User: The target is PriB, a bacterial replication restart protein, and the binder is an antibody Fv.

Target sequence: MNTLELSARVLECGAMRHTPAGLPALELLLVHESEVVEAGHPRRVELTISAVALGDLALLLADTPLGTEMQVQGFLAPARKDSVKVKLHLQQARRIAGSMGRDPLVG

Starting heavy and light chains: VH: EVQLQQSGAELVRPGALVKLSCKASGFTSTLDSIHWVKQRPEQGLELIGWILPSYDRTIYDPKFQDKASITADTSSNTAYLQLSSLTSEDTAVYYCARVNEEGYQYWGQGTTLTVSS VL: DIKMTQSPSSMSASLGESVTITCKASRDIDDEVSWYQQKPWKSPKTLIYYADELADGVPSRFSGSGSGQDYSLTISSLESDDTATYYCLQLYDSPQTFGSGTKLELK

Folding the sequences together gives this model.
């Protein structure tokens, strides 16, 4: 099982590109903020993660305004062969109600 | 085993139109794009464009957008390159290639086109 | 379009020597580069995928390396059969673009 669900805001949205097999591809930079319980204690989590969408999902997400809040689902893969850095490969994304493109996060 | 068989050499006059073919053995409608690559005598390789037959999608290098038309017939597993308004600049070898996400998997043998008066 | 600057344009080397051919991309292409060998009057043959992965049936004296914008092909223990023109190709975005080629001749 390799599945990630995440609430996030769009920090960057790249220009559409096309792979050699002809798939649309869209690179995104997502920022997540939450509070979770770890070992019985509340903890604030803030992370930034690179994401990619392929095919129809890339087309759907094209030109997404910066600051758009989304619930995303996908899987993790290395950013490059043998890299410890990972990229989130999106399989589903939906805007969270009331979210409209906002300025990127401060700080 | 996948093989790409291209049509035979062409000798044509300036201003003519020609249609080159590339037939794949084992070609599937759901997988790979077919790329067309031009090589003028003693020159490098240039992408003309490609077709993804399963979605009938094409992309052209801007230099060839008004010169080339790429089509495919999935029932015969054949891709086509049509070149119009031929000039001496179109004299070249034209390759087809089957391309997946890893890259160029198979190359055709090439078709020589000579545009001569 | 992504430009691939390949050098040198030509070179001569002796049997048993090692040579290196370079390609510089006009942007980071995330290791989406391949290398091809073309002998006179023949179709190109794939040598390397993904910057450093040898294609099936290619001798191990061929190797690829690089990252980001800078990539190279190294041919060690040169044999007379290595006389050919070598090309890099970026596969990151359409239209995919070739380097200008490097003609290798054995002395």
């Amino acid at each position: 099982m390799n599945t990630l669900e995440l609430s996030a805001r769009v920090l960057e949205c790249g220009a559409m590109r096309h792979t050699p097999a002809g798939l649309p591809a869209l690179e995104l930079l997502l920022v997540h903020e939450s509070e979770v319980v770890e070992a019985g204690h509340p903890r604030r989590v803030e992370l930034t993660i690179s994401a990619v969408a392929l095919g129809d999902l890339a087309l759907l997400l094209a030109d997404t305004p910066l600051g758009t809040e989304m619930q995303v689902q996908g899987f993790l893969a290395p950013a490059r062969k043998d890299s410890v850095k990972v990229k989130l490969h999106l399989q589903q994304a939906r805007r969270i109600a009331g979210s409209m493109g906002r300025d990127p996060l401060v700080g | 085993e996948v093989q790409l068989q291209q049509s035979g050499a062409e000798l044509v006059r300036p201003g003519a139109l020609v249609k080159l073919s590339c037939k794949a053995s084992g070609f599937t409608s759901t997988l790979d794009s077919i790329h067309w690559v031009k090589q003028r005598p003693e020159q490098g390789l240039e992408l003309i464009g490609w077709i993804l037959p399963s979605y009938d999608r094409t992309i052209y290098d801007p230099k060839f957008q008004d010169k080339a038309s790429i089509t495919a017939d999935t029932s015969s597993n054949t891709a086509y390159l049509q070149l119009s308004s031929l000039t001496s600049e179109d004299t070249a070898v034209y390759y087809c290639a089957r391309v997946n996400e890893e890259g160029y998997q198979y190359w055709g043998q090439g078709t020589t086109l000579t545009v001569s008066s | 379009d992504i430009k691939m600057t390949q050098s040198p344009s030509s070179m001569s080397a002796s049997l048993g020597e090692s040579v290196t051919i370079t390609c510089k991309a006009s942007r980071d292409i995330d290791d989406e580069v391949s290398w091809y060998q073309q002998k006179p009057w023949k179709s190109p043959k794939t040598l390397i995928y993904y910057a450093d992965e040898l294609a099936d049936g290619v001798p191990s004296r061929f190797s690829g390396s690089g990252s980001g914008q800078d990539y190279s092909l190294t041919i060690s223990s040169l044999e007379s059969d290595d006389t050919a023109t070598y090309y890099c190709l970026q596969l990151y975005d359409s239209p995919q673009t070739f380097g200008s080629g490097t003609k290798l001749e054995l002395k």

Where is the site?

Model: It covers target Met16 to Pro24, with Glu27, Leu54 to Asp56, Arg80, Lys81 and Lys87 nearby. Numbering is sequential along each chain, not by an antibody scheme. All structures and outcomes here are computed, with no measured affinities behind them.

User: Rate heavy Ser33Glu + Arg57Gln + Val99Thr as positive, negative or null for affinity.

Model: Strongly negative, the prediction says. In the starting design, heavy Ser33 hydrogen-bonds to the backbone of target Pro20, and heavy Val99 rests against that proline. Glutamate may crowd this spot, but the variant has no reliable pose to show it.

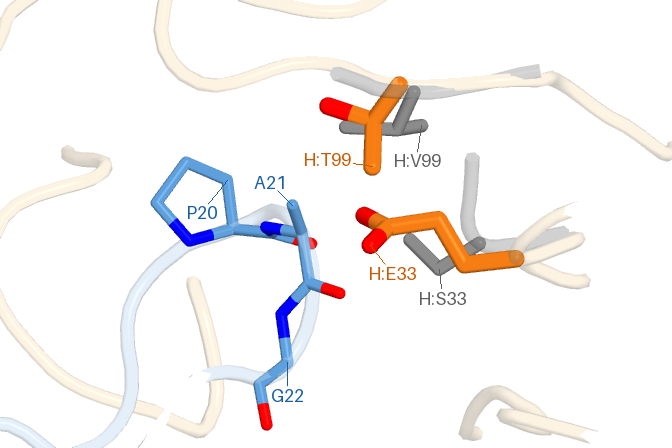
Heavy Ser33Glu + Val99Thr overlaid on the earlier pose near target Pro20 and Ala21, with old side chains gray, new ones orange and the target blue. Only one of the repeated predictions is pictured each time, with dashes for its possible hydrogen bonds; the text goes by what most predictions agree on, which may be fewer bonds.

User: Is heavy Leu31Glu + Arg57Ser + Glu101Asp stronger or weaker than the running best?

Model: Neither; it is predicted to bind equivalently. In heavy CDR3, Asp101 keeps glutamate's hydrogen bond to target Thr19 and trades packing for a bond to Ala21's backbone. The other two replacements only graze the target. The starting design stays.

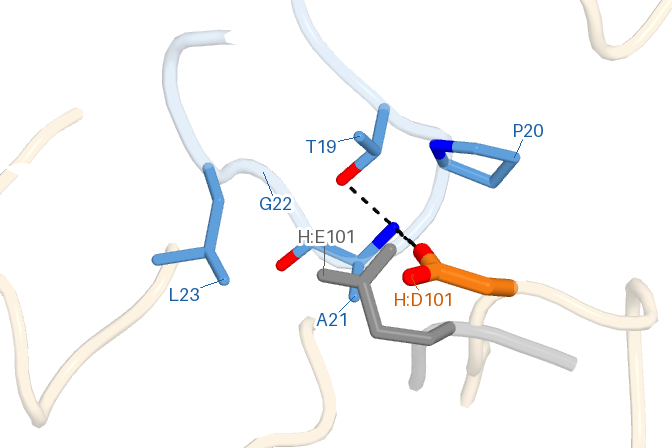
Heavy Glu101Asp beside target Thr19 and Ala21.

User: Should heavy Ser33Leu + Val99Tyr go into affinity maturation?

Model: No; it seems to undermine predicted binding severely, and no dependable pose emerges. Both replacements add bulk beside target Pro20, and leucine cannot supply serine's side-chain hydrogen bond.

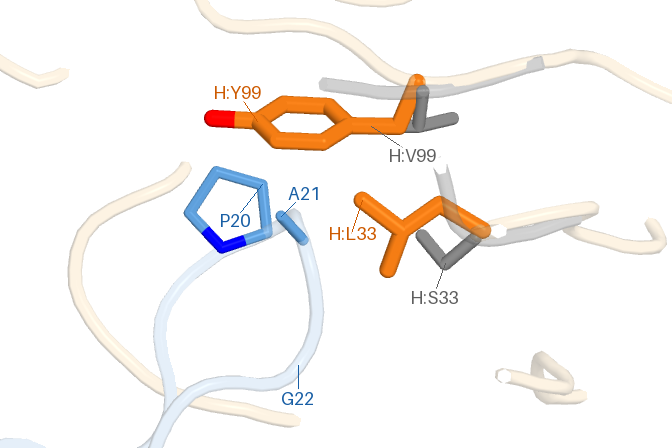
Heavy Ser33Leu + Val99Tyr overlaid on the earlier pose near target Pro20 and Ala21.

User: Evaluate heavy Asp32Phe + light Gln96Arg: better, worse or equivalent?

Model: A better binder by prediction, and the new running best. In light CDR3, Gln96 simply lies against target Pro20; arginine adds hydrogen bonds to the backbone of Thr19 and Pro20, while heavy Phe32 just brushes Ala21. Elsewhere, heavy Tyr55 gains packing, and heavy His35 and Glu101 lose hydrogen bonds. Arginine's reach plausibly helps, though it is not tested alone.

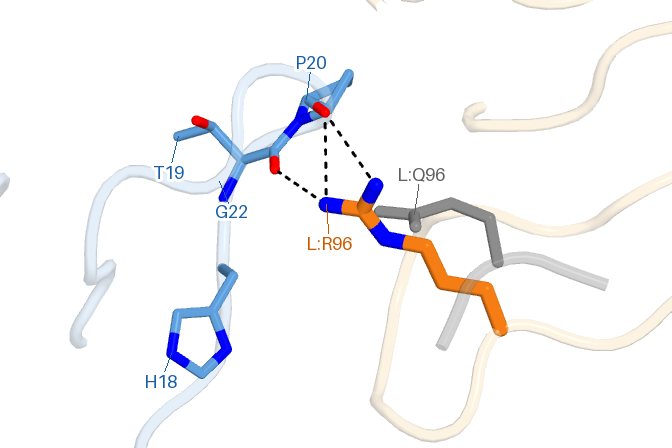
Light Gln96Arg beside target Thr19 and Pro20.

User: How does heavy Leu31Tyr + light Arg96Thr rate?

Model: Very negative, most likely, with no trustworthy pose. Threonine is probably too short for arginine's bonds to the target backbone, and tyrosine may fit poorly where heavy Leu31 meets target Ala21 and Leu23.

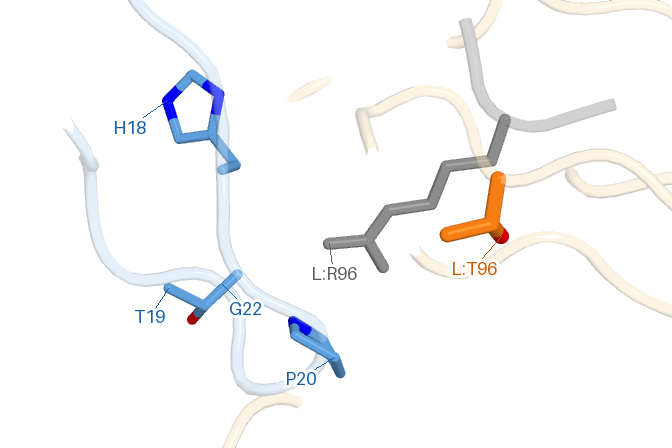
Light Arg96Thr near target Thr19 and Pro20.

User: Stronger or weaker with heavy Leu31Val + Ser33Gly + light Arg96Ser?

Model: Far weaker, as modelled, and the pose is uncertain. Heavy Ser33's hydroxyl and light Arg96's guanidinium both disappear, presumably taking their bonds to the backbone around target Pro20 with them.

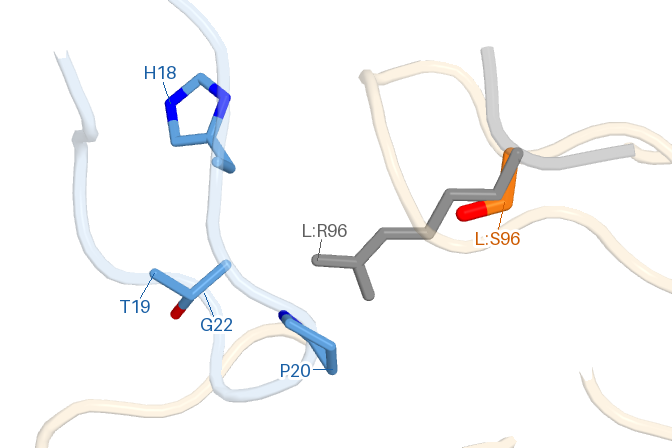
Light Arg96Ser near target Thr19 and Pro20.

User: Should heavy Arg57Gly + Asn100Arg go forward?

Model: No; predicted binding drops. Glycine gives up heavy Arg57's packing on target Pro24, and heavy Arg100 lacks asparagine's main-chain hydrogen bond with target Ala21. Their separate effects are unclear.

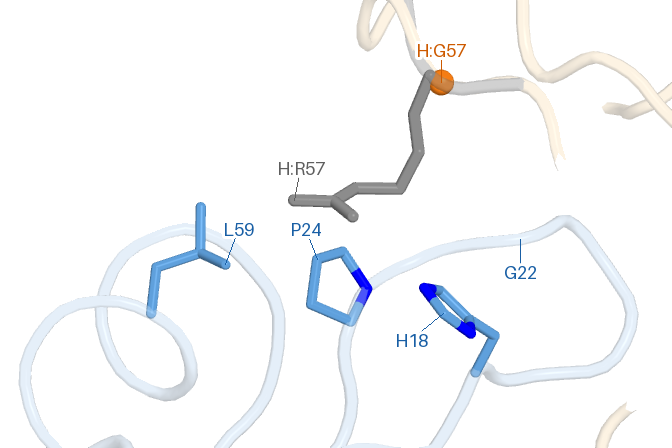
Heavy Arg57Gly near target Gly22 and Pro24.

User: Evaluate heavy Phe32Trp + Trp50Asn + Tyr55Ile.

Model: A much worse predicted binder. In heavy CDR2, Tyr55 lies across target Leu23, Pro24, Gly55 and Asp56, hydrogen-bonding to the last; isoleucine retains only Pro24. Heavy Asn50 loses tryptophan's contact with target His18 and Gly22, and heavy Trp32 makes no lasting contact. The reduced coverage may explain the fall.

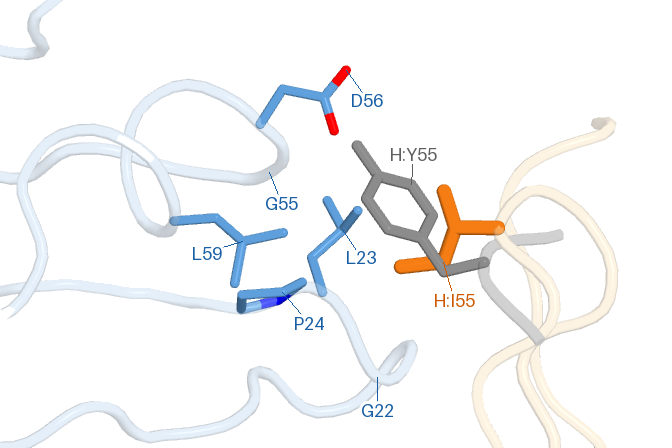
Heavy Tyr55Ile near target Leu23, Pro24 and Asp56.

User: Rate heavy Gly103Met + light Leu91Thr.

Model: Sharply negative in the prediction, without a credible pose. Both original residues only skim target Pro20, so existing contacts explain little. Methionine may need room that glycine leaves free.

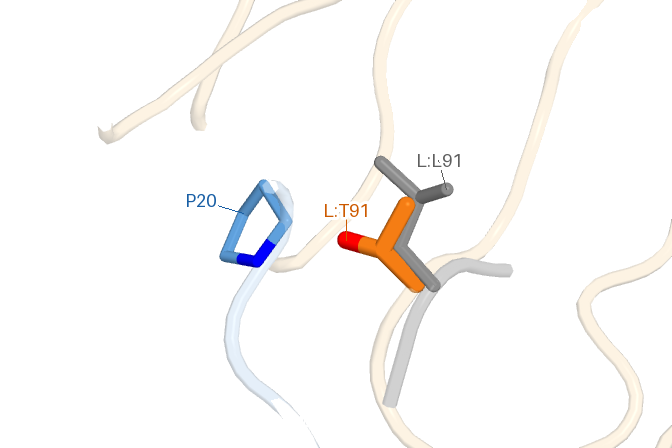
Light Leu91Thr near target Pro20.

User: Is heavy Ser33Leu + Tyr55Pro + light Tyr92Phe stronger or weaker?

Model: Much weaker, it is predicted, with no settled pose. Heavy positions 33 and 55 lose hydroxyls that bond to target Pro20 and Asp56, and proline may distort its loop. Light Tyr92 uses backbone and packing against target Arg17, which phenylalanine could in principle preserve.

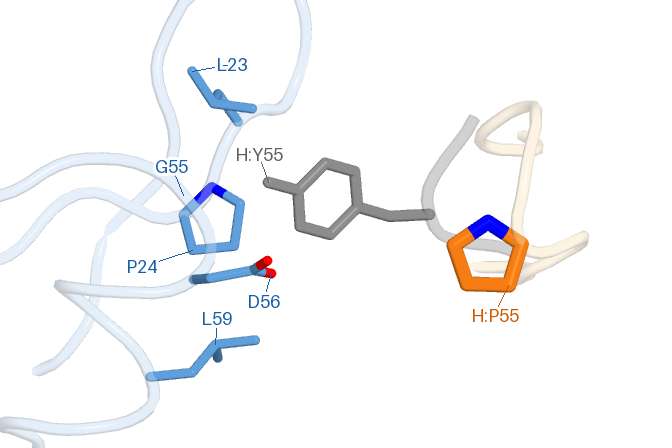
Heavy Tyr55Pro overlaid on the earlier pose near target Leu23, Pro24 and Asp56.

User: Does heavy Tyr55Phe + light Asp93Glu belong in the maturation round?

Model: No; computed binding suffers greatly. Phenylalanine keeps tyrosine's packing but loses its hydrogen bonds to target Asp56. Light position 93 loses its faint contact with target Met16 and Arg17, and light Glu32 leaves Pro20. A polar partner for Asp56 may matter, though the hydroxyl's effect is not isolated.

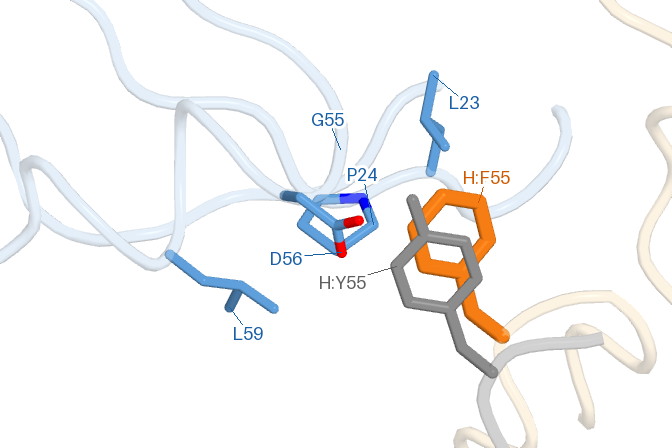
Heavy Tyr55Phe beside target Leu23, Pro24 and Asp56.

User: Better, worse or equivalent for heavy Ser33Gly + Leu52Trp?

Model: Far worse by prediction, and no convincing pose forms. Tryptophan may be too large where heavy Leu52 meets target Gly22 and Leu23. Glycine also removes serine's hydroxyl beside target Pro20.

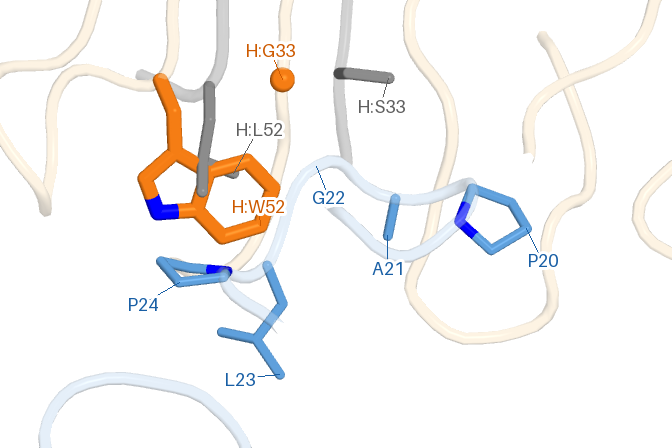
Heavy Leu52Trp + Ser33Gly near target Pro20 to Pro24.

User: Rate heavy Trp50Glu + Asn100His.

Model: Null, most likely, so the running best stands. Packing on target His18 and the main-chain bond to Ala21 go, while light Asp93 gains hydrogen bonds to His18, perhaps compensating. Those lost contacts therefore seem unlikely to explain the earlier declines by themselves.

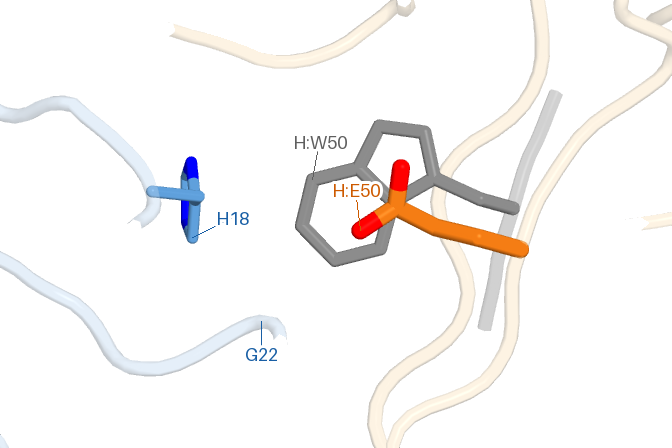
Heavy Trp50Glu near target His18 and Gly22.

User: Is heavy Phe32Gly + light Tyr92His stronger or weaker?

Model: A weaker binder, as computed. Histidine keeps tyrosine's contacts with target Arg17 and even adds a hydrogen bond. However, heavy position 32 leaves target Ala21 and heavy Leu31 comes off Leu23, possibly because glycine loosens heavy CDR1.

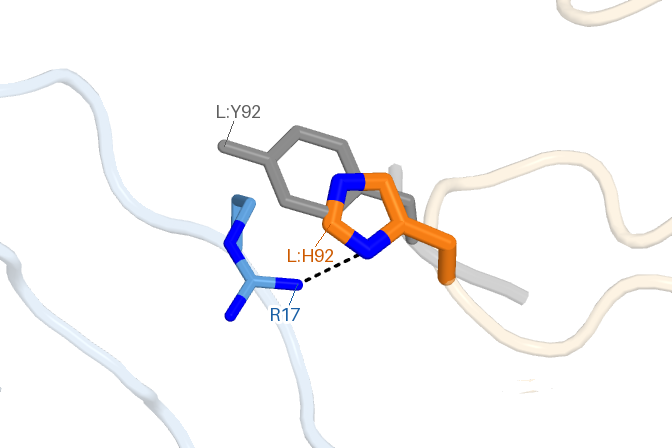
Light Tyr92His beside target Arg17.

User: Should heavy Arg57Ile + light Asp31Tyr go forward?

Model: Yes; it seems to boost predicted binding and becomes the running best. Isoleucine keeps the packing on target Pro24 with a nonpolar side chain suited to that ring. In light CDR1, Tyr31 swaps a salt bridge with target Arg80 for packing, while light Asp52 takes up the charge pairing. Either replacement could be responsible.

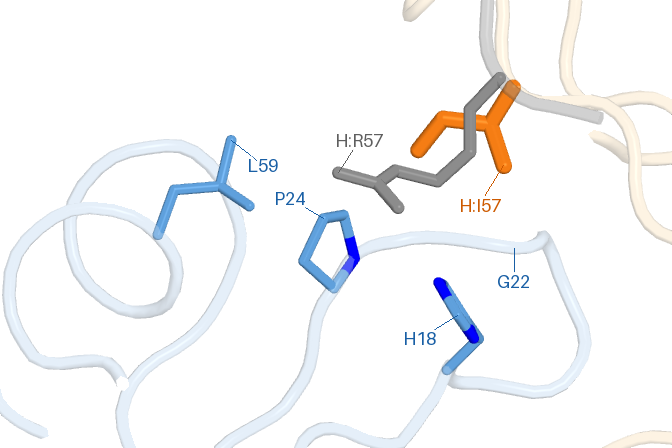
Heavy Arg57Ile beside target Pro24.

User: Evaluate heavy Tyr55Arg + Gln105Ala + light Glu32Ile.

Model: A better predicted binder, and all three carry forward. Heavy Tyr55 by now only packs against the target; arginine keeps Leu23, gives up Pro24 and Gly55, and forms a salt bridge with Asp56. Light Ile32 loses glutamate's salt bridge to target Arg17 but stays against Pro20. Heavy position 105 makes no stable contact either way. The new charge pair and nonpolar cover for Pro20 may both contribute.

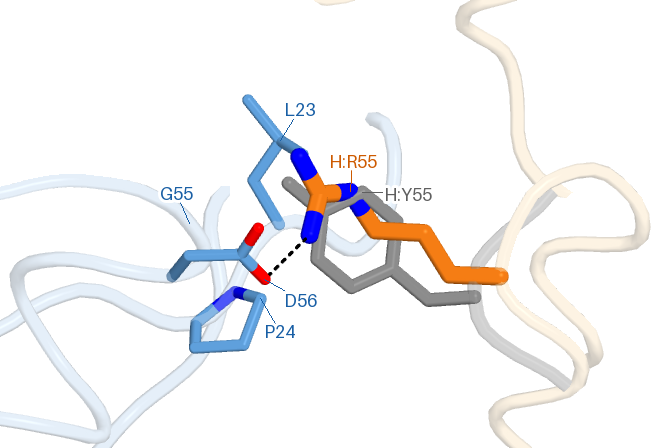
Heavy Tyr55Arg beside target Leu23 and Asp56.

User: Rate heavy Val99Ser + light Tyr31Glu.

Model: Negative, most likely. Serine exchanges valine's packing on target Pro20 for a bond to its backbone, while heavy Ser33 loses its own bond there. Light Glu31 adds a salt bridge to target Arg80. The new polar contacts apparently fail to repay the disturbance around the proline.

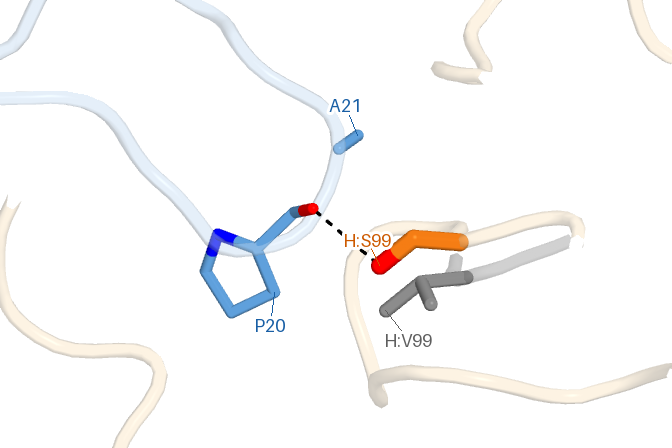
Heavy Val99Ser beside target Pro20 and Ala21.

User: Stronger or weaker with heavy Leu31Asn + Asp56Asn + light Pro95Ile?

Model: Neither; predicted binding is about the same, and the running best stays. Heavy Asn31 loosens leucine's contact with target Ala21 and Leu23, and the other two positions stay clear of the target. Light Arg96 loses packing on target Pro20, perhaps offset by new bonds from light Ser94 to His18.

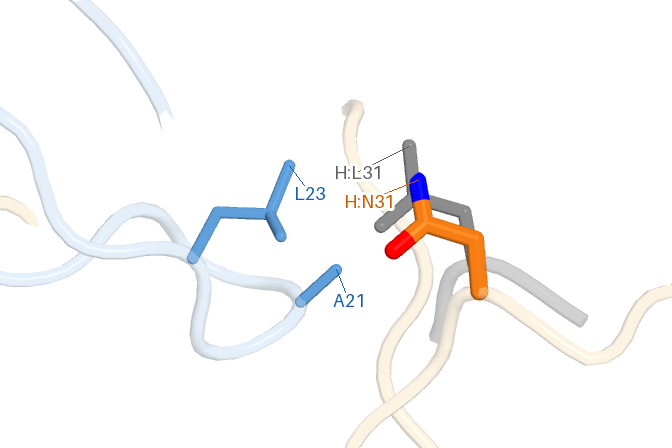
Heavy Leu31Asn near target Ala21 and Leu23.

User: Which design is best overall?

Model: The one with heavy Asp32Phe + Tyr55Arg + Arg57Ile + Gln105Ala and light Asp31Tyr + Glu32Ile + Gln96Arg. It is predicted to bind far better than the start, with a confidently modelled interface.

Its sequences: VH: EVQLQQSGAELVRPGALVKLSCKASGFTSTLFSIHWVKQRPEQGLELIGWILPSRDITIYDPKFQDKASITADTSSNTAYLQLSSLTSEDTAVYYCARVNEEGYAYWGQGTTLTVSS VL: DIKMTQSPSSMSASLGESVTITCKASRDIDYIVSWYQQKPWKSPKTLIYYADELADGVPSRFSGSGSGQDYSLTISSLESDDTATYYCLQLYDSPRTFGSGTKLELK

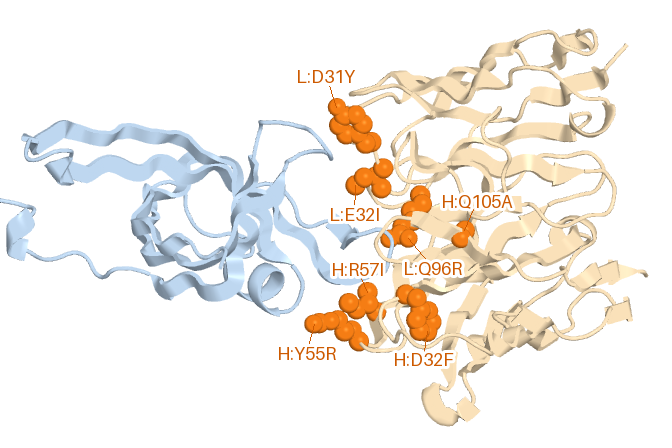
The final complex, with the target pale blue, the binder pale orange and side chains that differ from the start as orange spheres.

User: What does this target want from a binder?

Model: The predictions favor a close fit around target Thr19 to Ala21. Small, polar heavy Ser33 and long light Arg96 hydrogen-bond to that backbone, while nonpolar heavy Val99, light Ile32 and light Leu91 surround Pro20. An acid at heavy 101 bonds to target Thr19.

Further out, they favor aliphatic heavy Leu52 and Ile57 along target Gly22 to Pro24, and positive heavy Arg55 opposite target Asp56. Light Tyr92 and Tyr31 lie against target Arg17 and Arg80, and acidic light Asp30, Asp52 and Glu53 pair with target Lys87, Arg80 and Lys81. Heavy positions 31 and 50 appear more tolerant.

They disfavor replacing heavy Ser33 or Val99, shortening light Arg96, adding bulk at heavy 52 or 103, and putting a purely nonpolar residue at heavy 55. Every variant combines replacements, so these single-position preferences remain inferences.